# Antibody variants against acyl carrier protein

A threonine on a helix of acyl carrier protein marks this site: in the starting antibody Fv, the backbone of light-chain CDR3 holds it with hydrogen bonds. Beside it, the heavy chain covers a largely hydrophobic patch.

Target sequence: MTNLEKYNRAFTTILGVAEEDLPGLKYRGIQKWDSIAHMDLMNEMEELFLVHLSTLDVLNFSSYEKGMDILEAYGCPIREKA

Starting design: VH: QVQLQESGPGLVKPSETLSLTCTVSGFSLSDDLFHWVRQAPGKGLEWLGVINSDELPFYNTPFTSRLTISVDTSKNQFSLKLSSVTAADTAVYYCARVRLPIESHWGQGTLVTVSS VL: EIVLTQSPDFQSVTPKEKVTITCRASQSVNKNLHWYQQKPDQSPKLLIKHGTTLDSGIPSRFSGSGSGTDFTLTINSLEAEDAATYYCQQVIMRQVTFGQGTKLEIK

Backbone model:
Amino acid sequence: MTNLEKYNRAFTTILGVAEEDLPGLKYRGIQKWDSIAHMDLMNEMEELFLVHLSTLDVLNFSSYEKGMDILEAYGCPIREKA
Amino acid sequence: QVQLQESGPGLVKPSETLSLTCTVSGFSLSDDLFHWVRQAPGKGLEWLGVINSDELPFYNTPFTSRLTISVDTSKNQFSLKLSSVTAADTAVYYCARVRLPIESHWGQGTLVTVSS
Amino acid sequence: EIVLTQSPDFQSVTPKEKVTITCRASQSVNKNLHWYQQKPDQSPKLLIKHGTTLDSGIPSRFSGSGSGTDFTLTINSLEAEDAATYYCQQVIMRQVTFGQGTKLEIK
Repeated sequence: MTNLEKYNRAFTTILGVAEEDLPGLKYRGIQKWDSIAHMDLMNEMEELFLVHLSTLDVLNFSSYEKGMDILEAYGCPIREKA
Repeated sequence: QVQLQESGPGLVKPSETLSLTCTVSGFSLSDDLFHWVRQAPGKGLEWLGVINSDELPFYNTPFTSRLTISVDTSKNQFSLKLSSVTAADTAVYYCARVRLPIESHWGQGTLVTVSS
Repeated sequence: EIVLTQSPDFQSVTPKEKVTITCRASQSVNKNLHWYQQKPDQSPKLLIKHGTTLDSGIPSRFSGSGSGTDFTLTINSLEAEDAATYYCQQVIMRQVTFGQGTKLEIK
């Protein structure tokens, strides 16, 4: 699986959303992305990408796009523009 | 220039709710992380919690049942409510703003005394 | 729960001396450790970020080293205005933790 496929599957599995709804998705932009689901999502991201996100990075992981930026700053290319 | 100012009552009775507001000037709240930190007289710094502009908070573990942090981006304010206070909650309360990469700006602090 | 233990708790120091303060984390925090200075009746001030990087406007006599669990703050030639309490701070595991503080006083 590509990093983008892993990233998207974490969202769809934990938040129960379709892949087509991911662009522009924000924390509390749907009812399912609440604080409990956010912690589950952050734990999954750390496991999938073998990173330890700082407390500040977890708080900045507030949208589908910001999450990609954060993981890329950790050295995990998500956007497959490779 | 970023400025933070804490405001609220300096005296709170035991069992009541301590309520403080931090007003931020010079920046929009939508880009920042906002902390509350306290310091009991003669003691060290104690982190209470943090909130982002989307109202996602993290609280220090001992405070999870009593503490609420909220943000009002339209007023450039964030706030603290600490319920069921005791004399142990007497402290100077600081608000602080942190932006990534780390920039840290602190208010001057406000003393809150919990006494009958 | 991550505990930060500073050493020493207190040190009486002479101007111009080199001063070393340590901070030990109960588990690795990688580079997620910062140092603050607090003078009496003042709010804390960020000195060093990510273990080693001086914040803007901080004098070069301050330096930081370490990563993981063992961190050191060094003041290479102490000035009288450096009399303060120094705190390390960690920011991982959905928490923020301060060490207990190290108070420096001038002899």

All structures and binding outcomes here are computed, not measured. Numbering is sequential along each chain and follows no antibody scheme. Each candidate is built on, and compared with, the best design so far.

## 1. Heavy-chain N52D and L100I

Heavy-chain Asn52 hydrogen-bonds to the backbone of target Leu59, while heavy-chain Leu100 rests against target Leu56 and Asn60. Carrying N52D and L100I, the binder is predicted to attach less firmly, and the starting design stays. No reliable pose emerges. Aspartate may be unable to replace asparagine as a hydrogen-bond donor, but either mutation could be responsible.

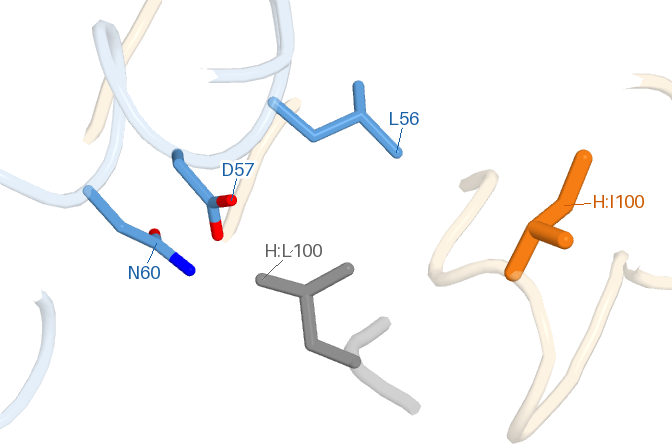
Heavy-chain L100I is overlaid on the earlier pose, with the old side chain gray, the new one orange, and target Leu56, Asp57 and Asn60 blue. In every panel, a dashed line is a polar contact in that particular model; the description keeps to bonds found in a majority of the models.

## 2. Heavy-chain D54L

Heavy-chain Asp54 lies against target Tyr27. Bearing D54L, the binder is predicted to bind far more strongly, and the mutation is carried forward. Leucine meets the same tyrosine, so the gain probably comes from giving the aromatic ring a nonpolar neighbour in place of a charge that prefers water.

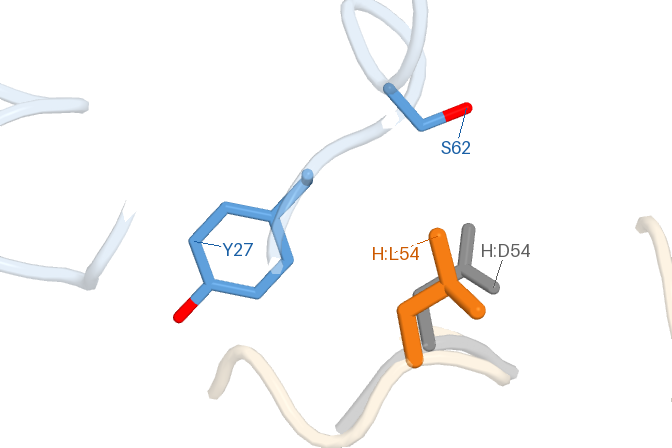
Heavy-chain D54L is shown with target Tyr27 and Ser62.

## 3. Light-chain R94Y

Light-chain Arg94 forms a salt bridge with target Glu46, a hydrogen bond with target Asn43 and a backbone hydrogen bond with target Thr55. Our calculations indicate that R94Y disfavors complex formation, so it is dropped. Tyrosine keeps the hydrogen bonds and touches target Met39 and Val58, but the salt bridge disappears and heavy-chain Leu56 loses contact with target Met39. The new packing apparently cannot repay those losses.

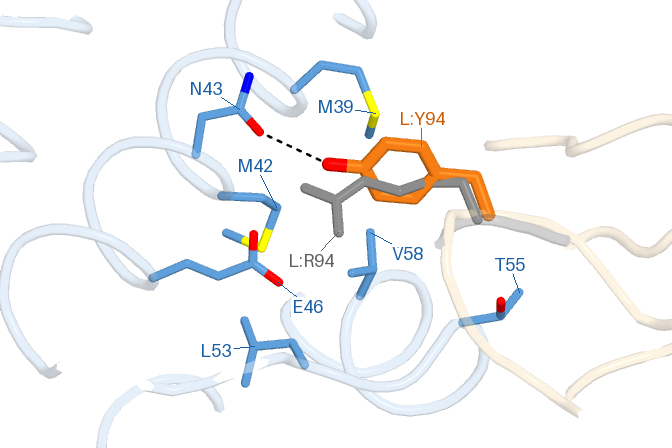
Light-chain R94Y is shown with target Met39, Asn43, Glu46, Thr55 and Val58.

## 4. Heavy-chain L54F and V98T

Heavy-chain Leu54 contacts target Tyr27, and heavy-chain Val98 only grazes target Leu56. With L54F and V98T, predicted binding is tighter than for the best design so far, and both are kept. Phenylalanine reaches target Ser62 as well as Tyr27, while threonine remains peripheral. The broader ring is a plausible cause, though neither mutation is tested alone.

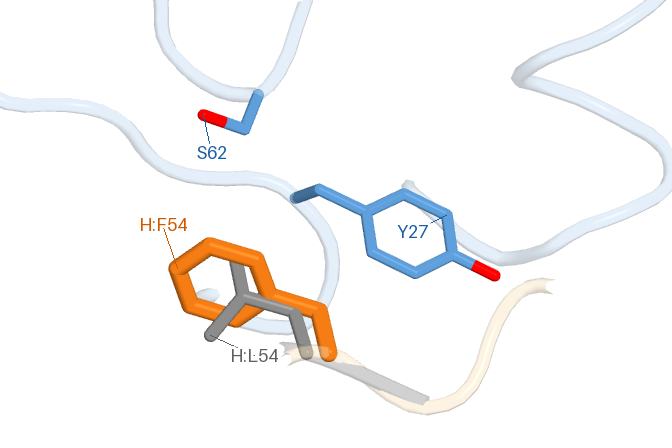
Heavy-chain L54F appears beside target Tyr27 and Ser62.

## 5. Heavy-chain V50I and light-chain Q95F

Heavy-chain Val50 touches target Leu59, and light-chain Gln95 makes a backbone hydrogen bond to target Thr55. Carrying V50I and Q95F, the binder is expected to attach much less firmly, so both are discarded. Both interactions persist, leaving the drop unexplained by contacts.

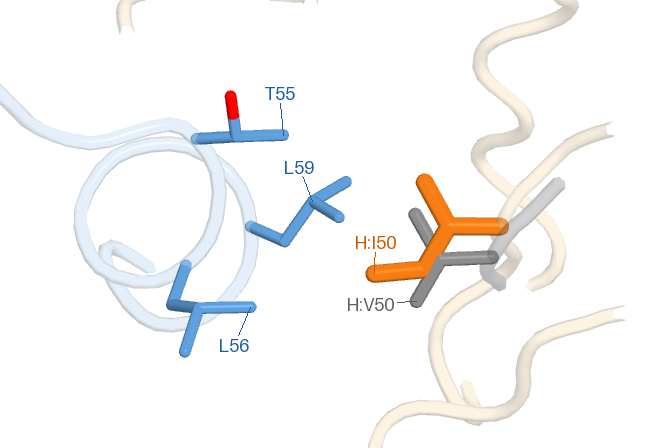
Heavy-chain V50I is shown with target Thr55, Leu56 and Leu59.

## 6. Light-chain V96I

Light-chain Val96 just brushes target Thr55. Bearing V96I, the binder has about the same predicted binding strength, and valine stays. Isoleucine makes fuller contact with the threonine, which seems to add little.

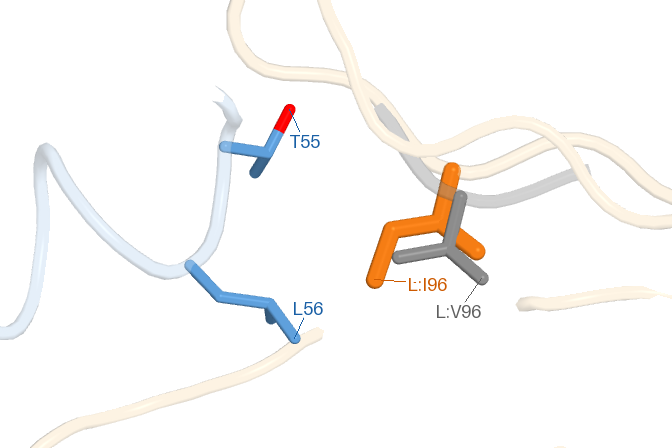
Light-chain V96I appears beside target Thr55 and Leu56.

## 7. Heavy-chain D31Q and T98F

Heavy-chain Asp31 forms a salt bridge with target Lys66, while heavy-chain Thr98 scarcely reaches target Leu56. Our calculations indicate that D31Q with T98F strongly disfavors the complex, and neither is kept. The pose is uncertain. Losing the charge pair or crowding heavy-chain CDR3 with a ring could each contribute.

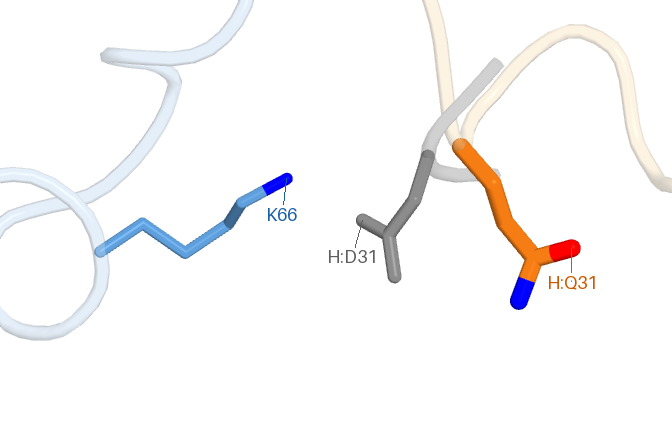
Heavy-chain D31Q is overlaid on the earlier pose beside target Lys66.

## 8. Heavy-chain L56V and F58T

Heavy-chain Leu56 nestles among target Tyr27, Ser35, His38, Met39 and Leu59. Heavy-chain Phe58 covers target Met39, Thr55, Val58 and Leu59. With L56V and F58T, predicted binding is far looser, and the pair is dropped. The binder cannot be placed reliably, but the shorter side chains would plausibly leave this patch underfilled.

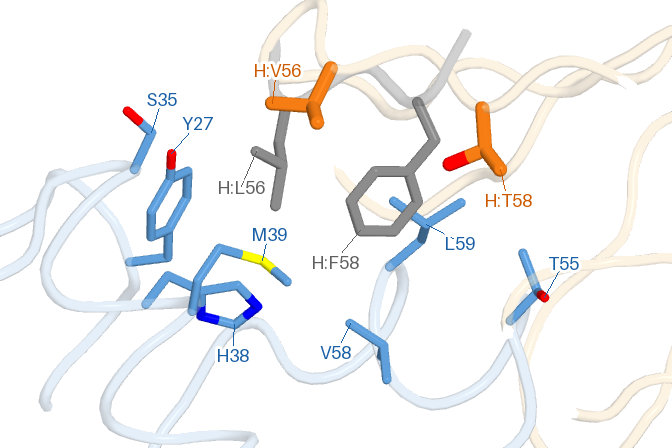
Heavy-chain L56V and F58T are shown with target Tyr27, His38, Met39, Val58 and Leu59.

## 9. Heavy-chain L56Q and F58W

The same heavy-chain residues, Leu56 and Phe58, share target Met39 and Leu59. Carrying L56Q and F58W, the binder is predicted to attach far less firmly, so neither is retained. With no dependable pose, the reason is tentative: glutamine brings a polar amide to a greasy surface, and tryptophan may be too large.

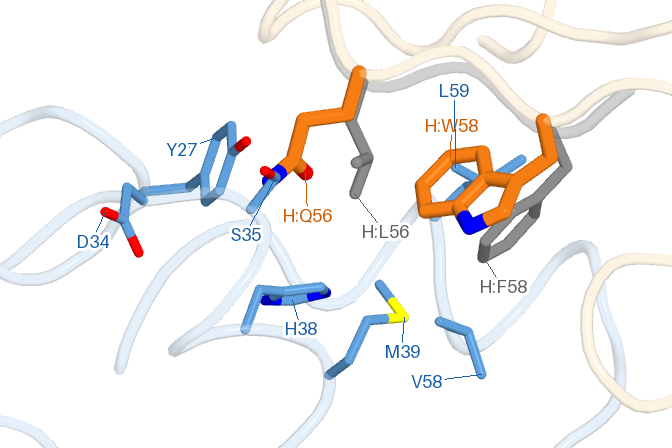
Heavy-chain L56Q and F58W are overlaid on the earlier pose near target Tyr27, His38, Met39 and Leu59.

## 10. Heavy-chain F58Y

F58Y adds only a hydroxyl to heavy-chain Phe58, whose ring meets target Met39, Thr55, Val58 and Leu59. Bearing it, the binder is predicted to bind much less strongly, and phenylalanine stays. Tyrosine retains only target Val58 and Leu59, and heavy-chain Leu56 also loses target Met39. The hydroxyl probably fits poorly here and disturbs the packing around the methionine.

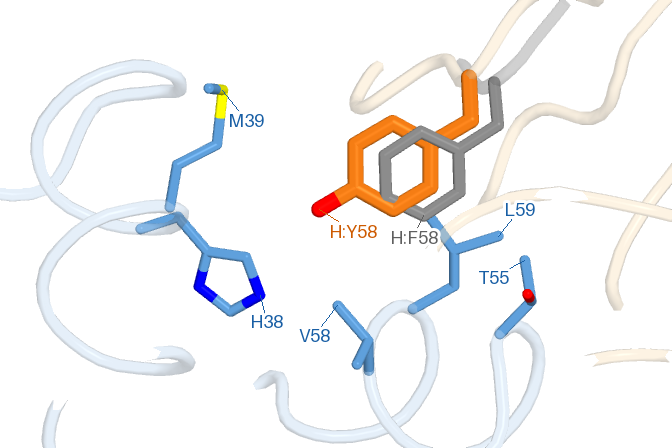
Heavy-chain F58Y is shown with target His38, Met39, Thr55, Val58 and Leu59.

## 11. Light-chain V91I and I92F

Light-chain Val91 and Ile92 both make backbone hydrogen bonds to target Thr55. Our calculations indicate that V91I with I92F strongly disfavors binding, and both are set aside. The bonds survive and contacts grow: the new isoleucine touches target Thr55 and Leu56, the phenylalanine touches target His52 and Leu53, and heavy-chain Ile102 settles against target Leu56. These gains do not explain the result, although extra bulk may strain the loop.

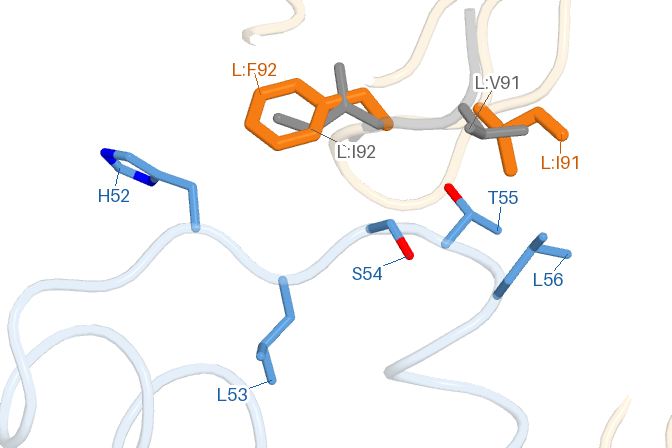
Light-chain V91I and I92F appear with target His52, Leu53, Ser54, Thr55 and Leu56.

## 12. Light-chain I92L and R94A

Light-chain Ile92 and Arg94 hold target Thr55 through backbone hydrogen bonds, and the arginine also engages target Asn43 and Glu46. With I92L and R94A, modelled binding is far looser, so the pair is dropped. The backbone bonds remain, but alanine reaches neither polar partner, and heavy-chain Leu56 loses target Met39. Removing arginine is the likelier cause, though I92L may contribute.

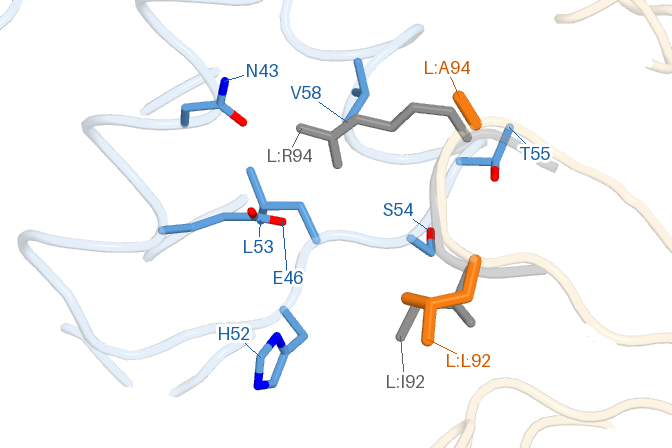
Light-chain I92L and R94A are shown with target Asn43, Glu46, His52 and Thr55.

## 13. Heavy-chain L100K

Heavy-chain Leu100 now leans on target Asn60. Carrying L100K, the binder is expected to attach less firmly, and leucine stays. Lysine trades that contact for a salt bridge with target Asp57. The charge pair may not cover the cost of lost packing and of drawing lysine out of water.

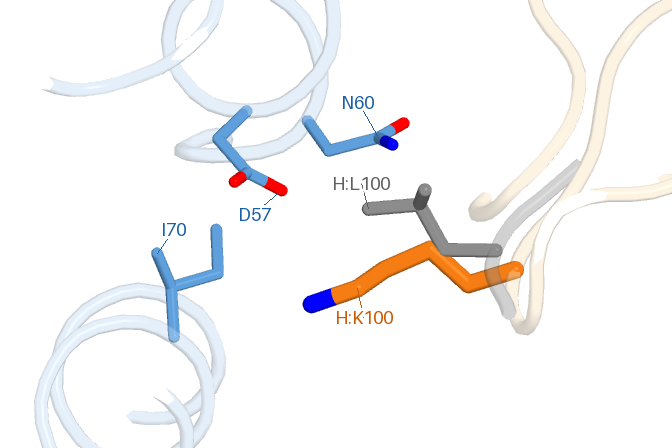
Heavy-chain L100K appears with target Asp57, Asn60 and Ile70.

## 14. Heavy-chain N52Y and light-chain R94L

Heavy-chain Asn52 bonds to the backbone of target Leu59, and light-chain Arg94 engages target Asn43, Glu46 and Thr55. Bearing N52Y and R94L, the binder is predicted to bind far less strongly, and both are discarded. No trustworthy pose results. Removing polar anchors from both chains at once is a plausible reason.

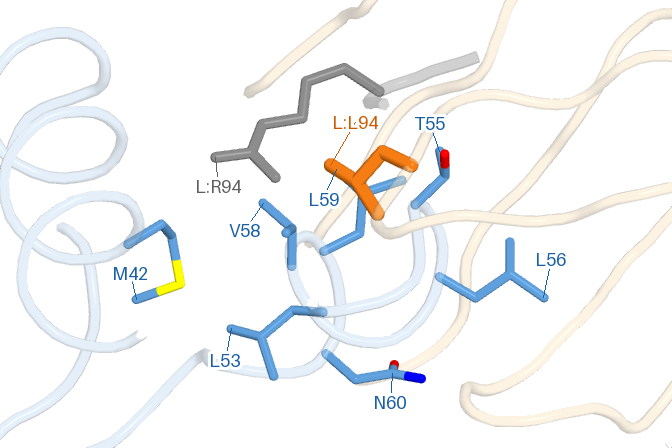
Light-chain R94L is overlaid on the earlier pose near target Met42, Leu53, Thr55 and Val58.

## 15. Heavy-chain I102L

Heavy-chain Ile102, in CDR3, makes only glancing contact with target Leu56. Our calculations indicate that I102L favors complex formation, and it is carried forward. Leucine is just as peripheral, and heavy-chain Leu100 loses contact with target Asn60, so the contacts offer no explanation. Moving the side-chain branch away from the backbone might ease the loop's shape.

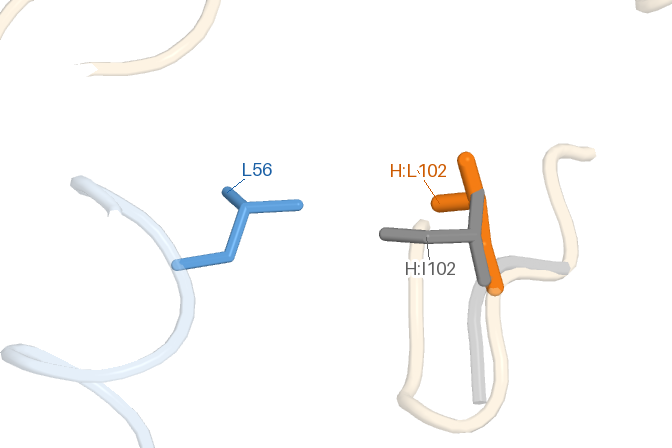
Heavy-chain I102L is shown beside target Leu56.

## 16. Light-chain R94G

R94G removes the side chain with which light-chain Arg94 reaches target Asn43 and Glu46. Predicted binding is far looser than for the best design so far, so arginine stays. Glycine keeps only the backbone bond to target Thr55. Heavy-chain Leu100 regains target Asn60, but heavy-chain Leu56 loses target Met39, as it does with tyrosine or alanine here. Arginine thus seems to support neighbouring packing as well as supplying polar contacts.

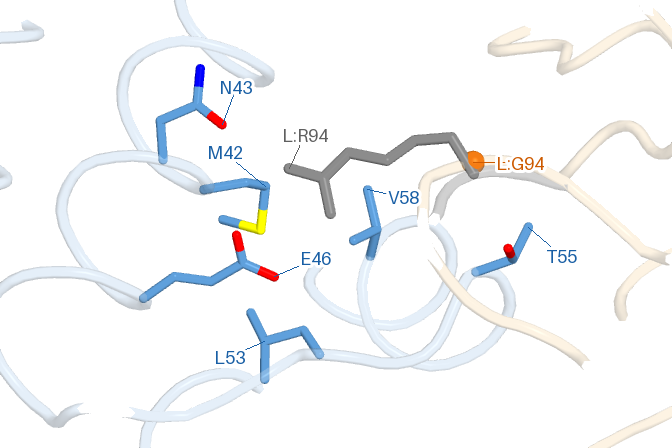
Light-chain R94G appears with target Met42, Asn43, Glu46 and Thr55.

## 17. Light-chain V91Y

Light-chain Val91 hydrogen-bonds to target Thr55, backbone to backbone. Carrying V91Y, the binder is predicted to attach much less firmly, and valine stays. Tyrosine preserves the bond and adds contacts with target Ser54 and Leu56. As in the candidate containing V91I, added contact accompanies a poorer result, suggesting limited room.

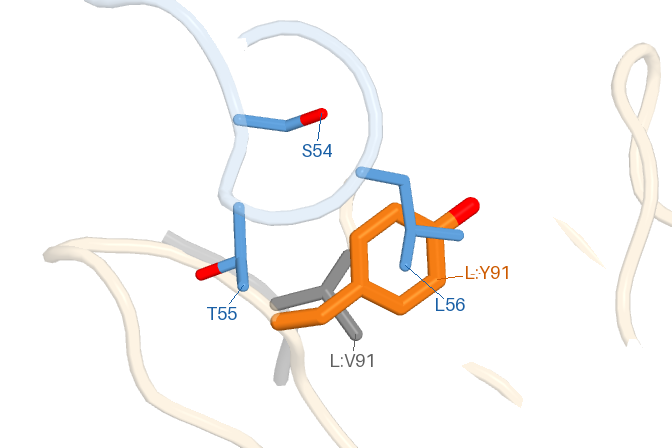
Light-chain V91Y is shown with target Ser54, Thr55 and Leu56.

## The resulting design

The best design overall is candidate 15, which differs from the start by heavy-chain D54F, V98T and I102L. Its predicted binding is far stronger than the starting design's, and its interface is modelled with confidence.

Final sequence: VH: QVQLQESGPGLVKPSETLSLTCTVSGFSLSDDLFHWVRQAPGKGLEWLGVINSFELPFYNTPFTSRLTISVDTSKNQFSLKLSSVTAADTAVYYCARTRLPLESHWGQGTLVTVSS VL: EIVLTQSPDFQSVTPKEKVTITCRASQSVNKNLHWYQQKPDQSPKLLIKHGTTLDSGIPSRFSGSGSGTDFTLTINSLEAEDAATYYCQQVIMRQVTFGQGTKLEIK

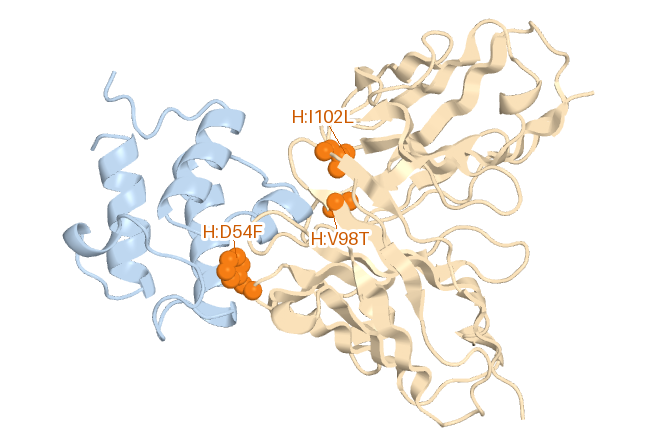
The whole final complex shows the target in pale blue and the binder in pale orange, with side chains that differ from the start as orange spheres.

## What this target wants

The predictions favor a hydrophobic heavy-chain CDR2: leucine or phenylalanine at position 54 against target Tyr27, and heavy-chain Leu56 and Phe58 over target Met39 and Leu59. Heavy-chain Leu33, Val50 and Leu100 complete the packing, and leucine is preferred to isoleucine at heavy-chain position 102.

On the polar side, they favor light-chain Arg94 facing target Asn43 and Glu46, with the light-chain CDR3 backbone holding target Thr55 and a compact valine at light-chain position 91. The hydrogen bond of heavy-chain Asn52 and the salt bridge of heavy-chain Asp31 also look worth keeping, though each is tested only alongside another mutation.

The predictions disfavor aspartate against target Tyr27, a hydroxyl on heavy-chain Phe58, lysine at heavy-chain position 100, bulk at light-chain position 91 and loss of light-chain Arg94, even where the replacement makes new contacts.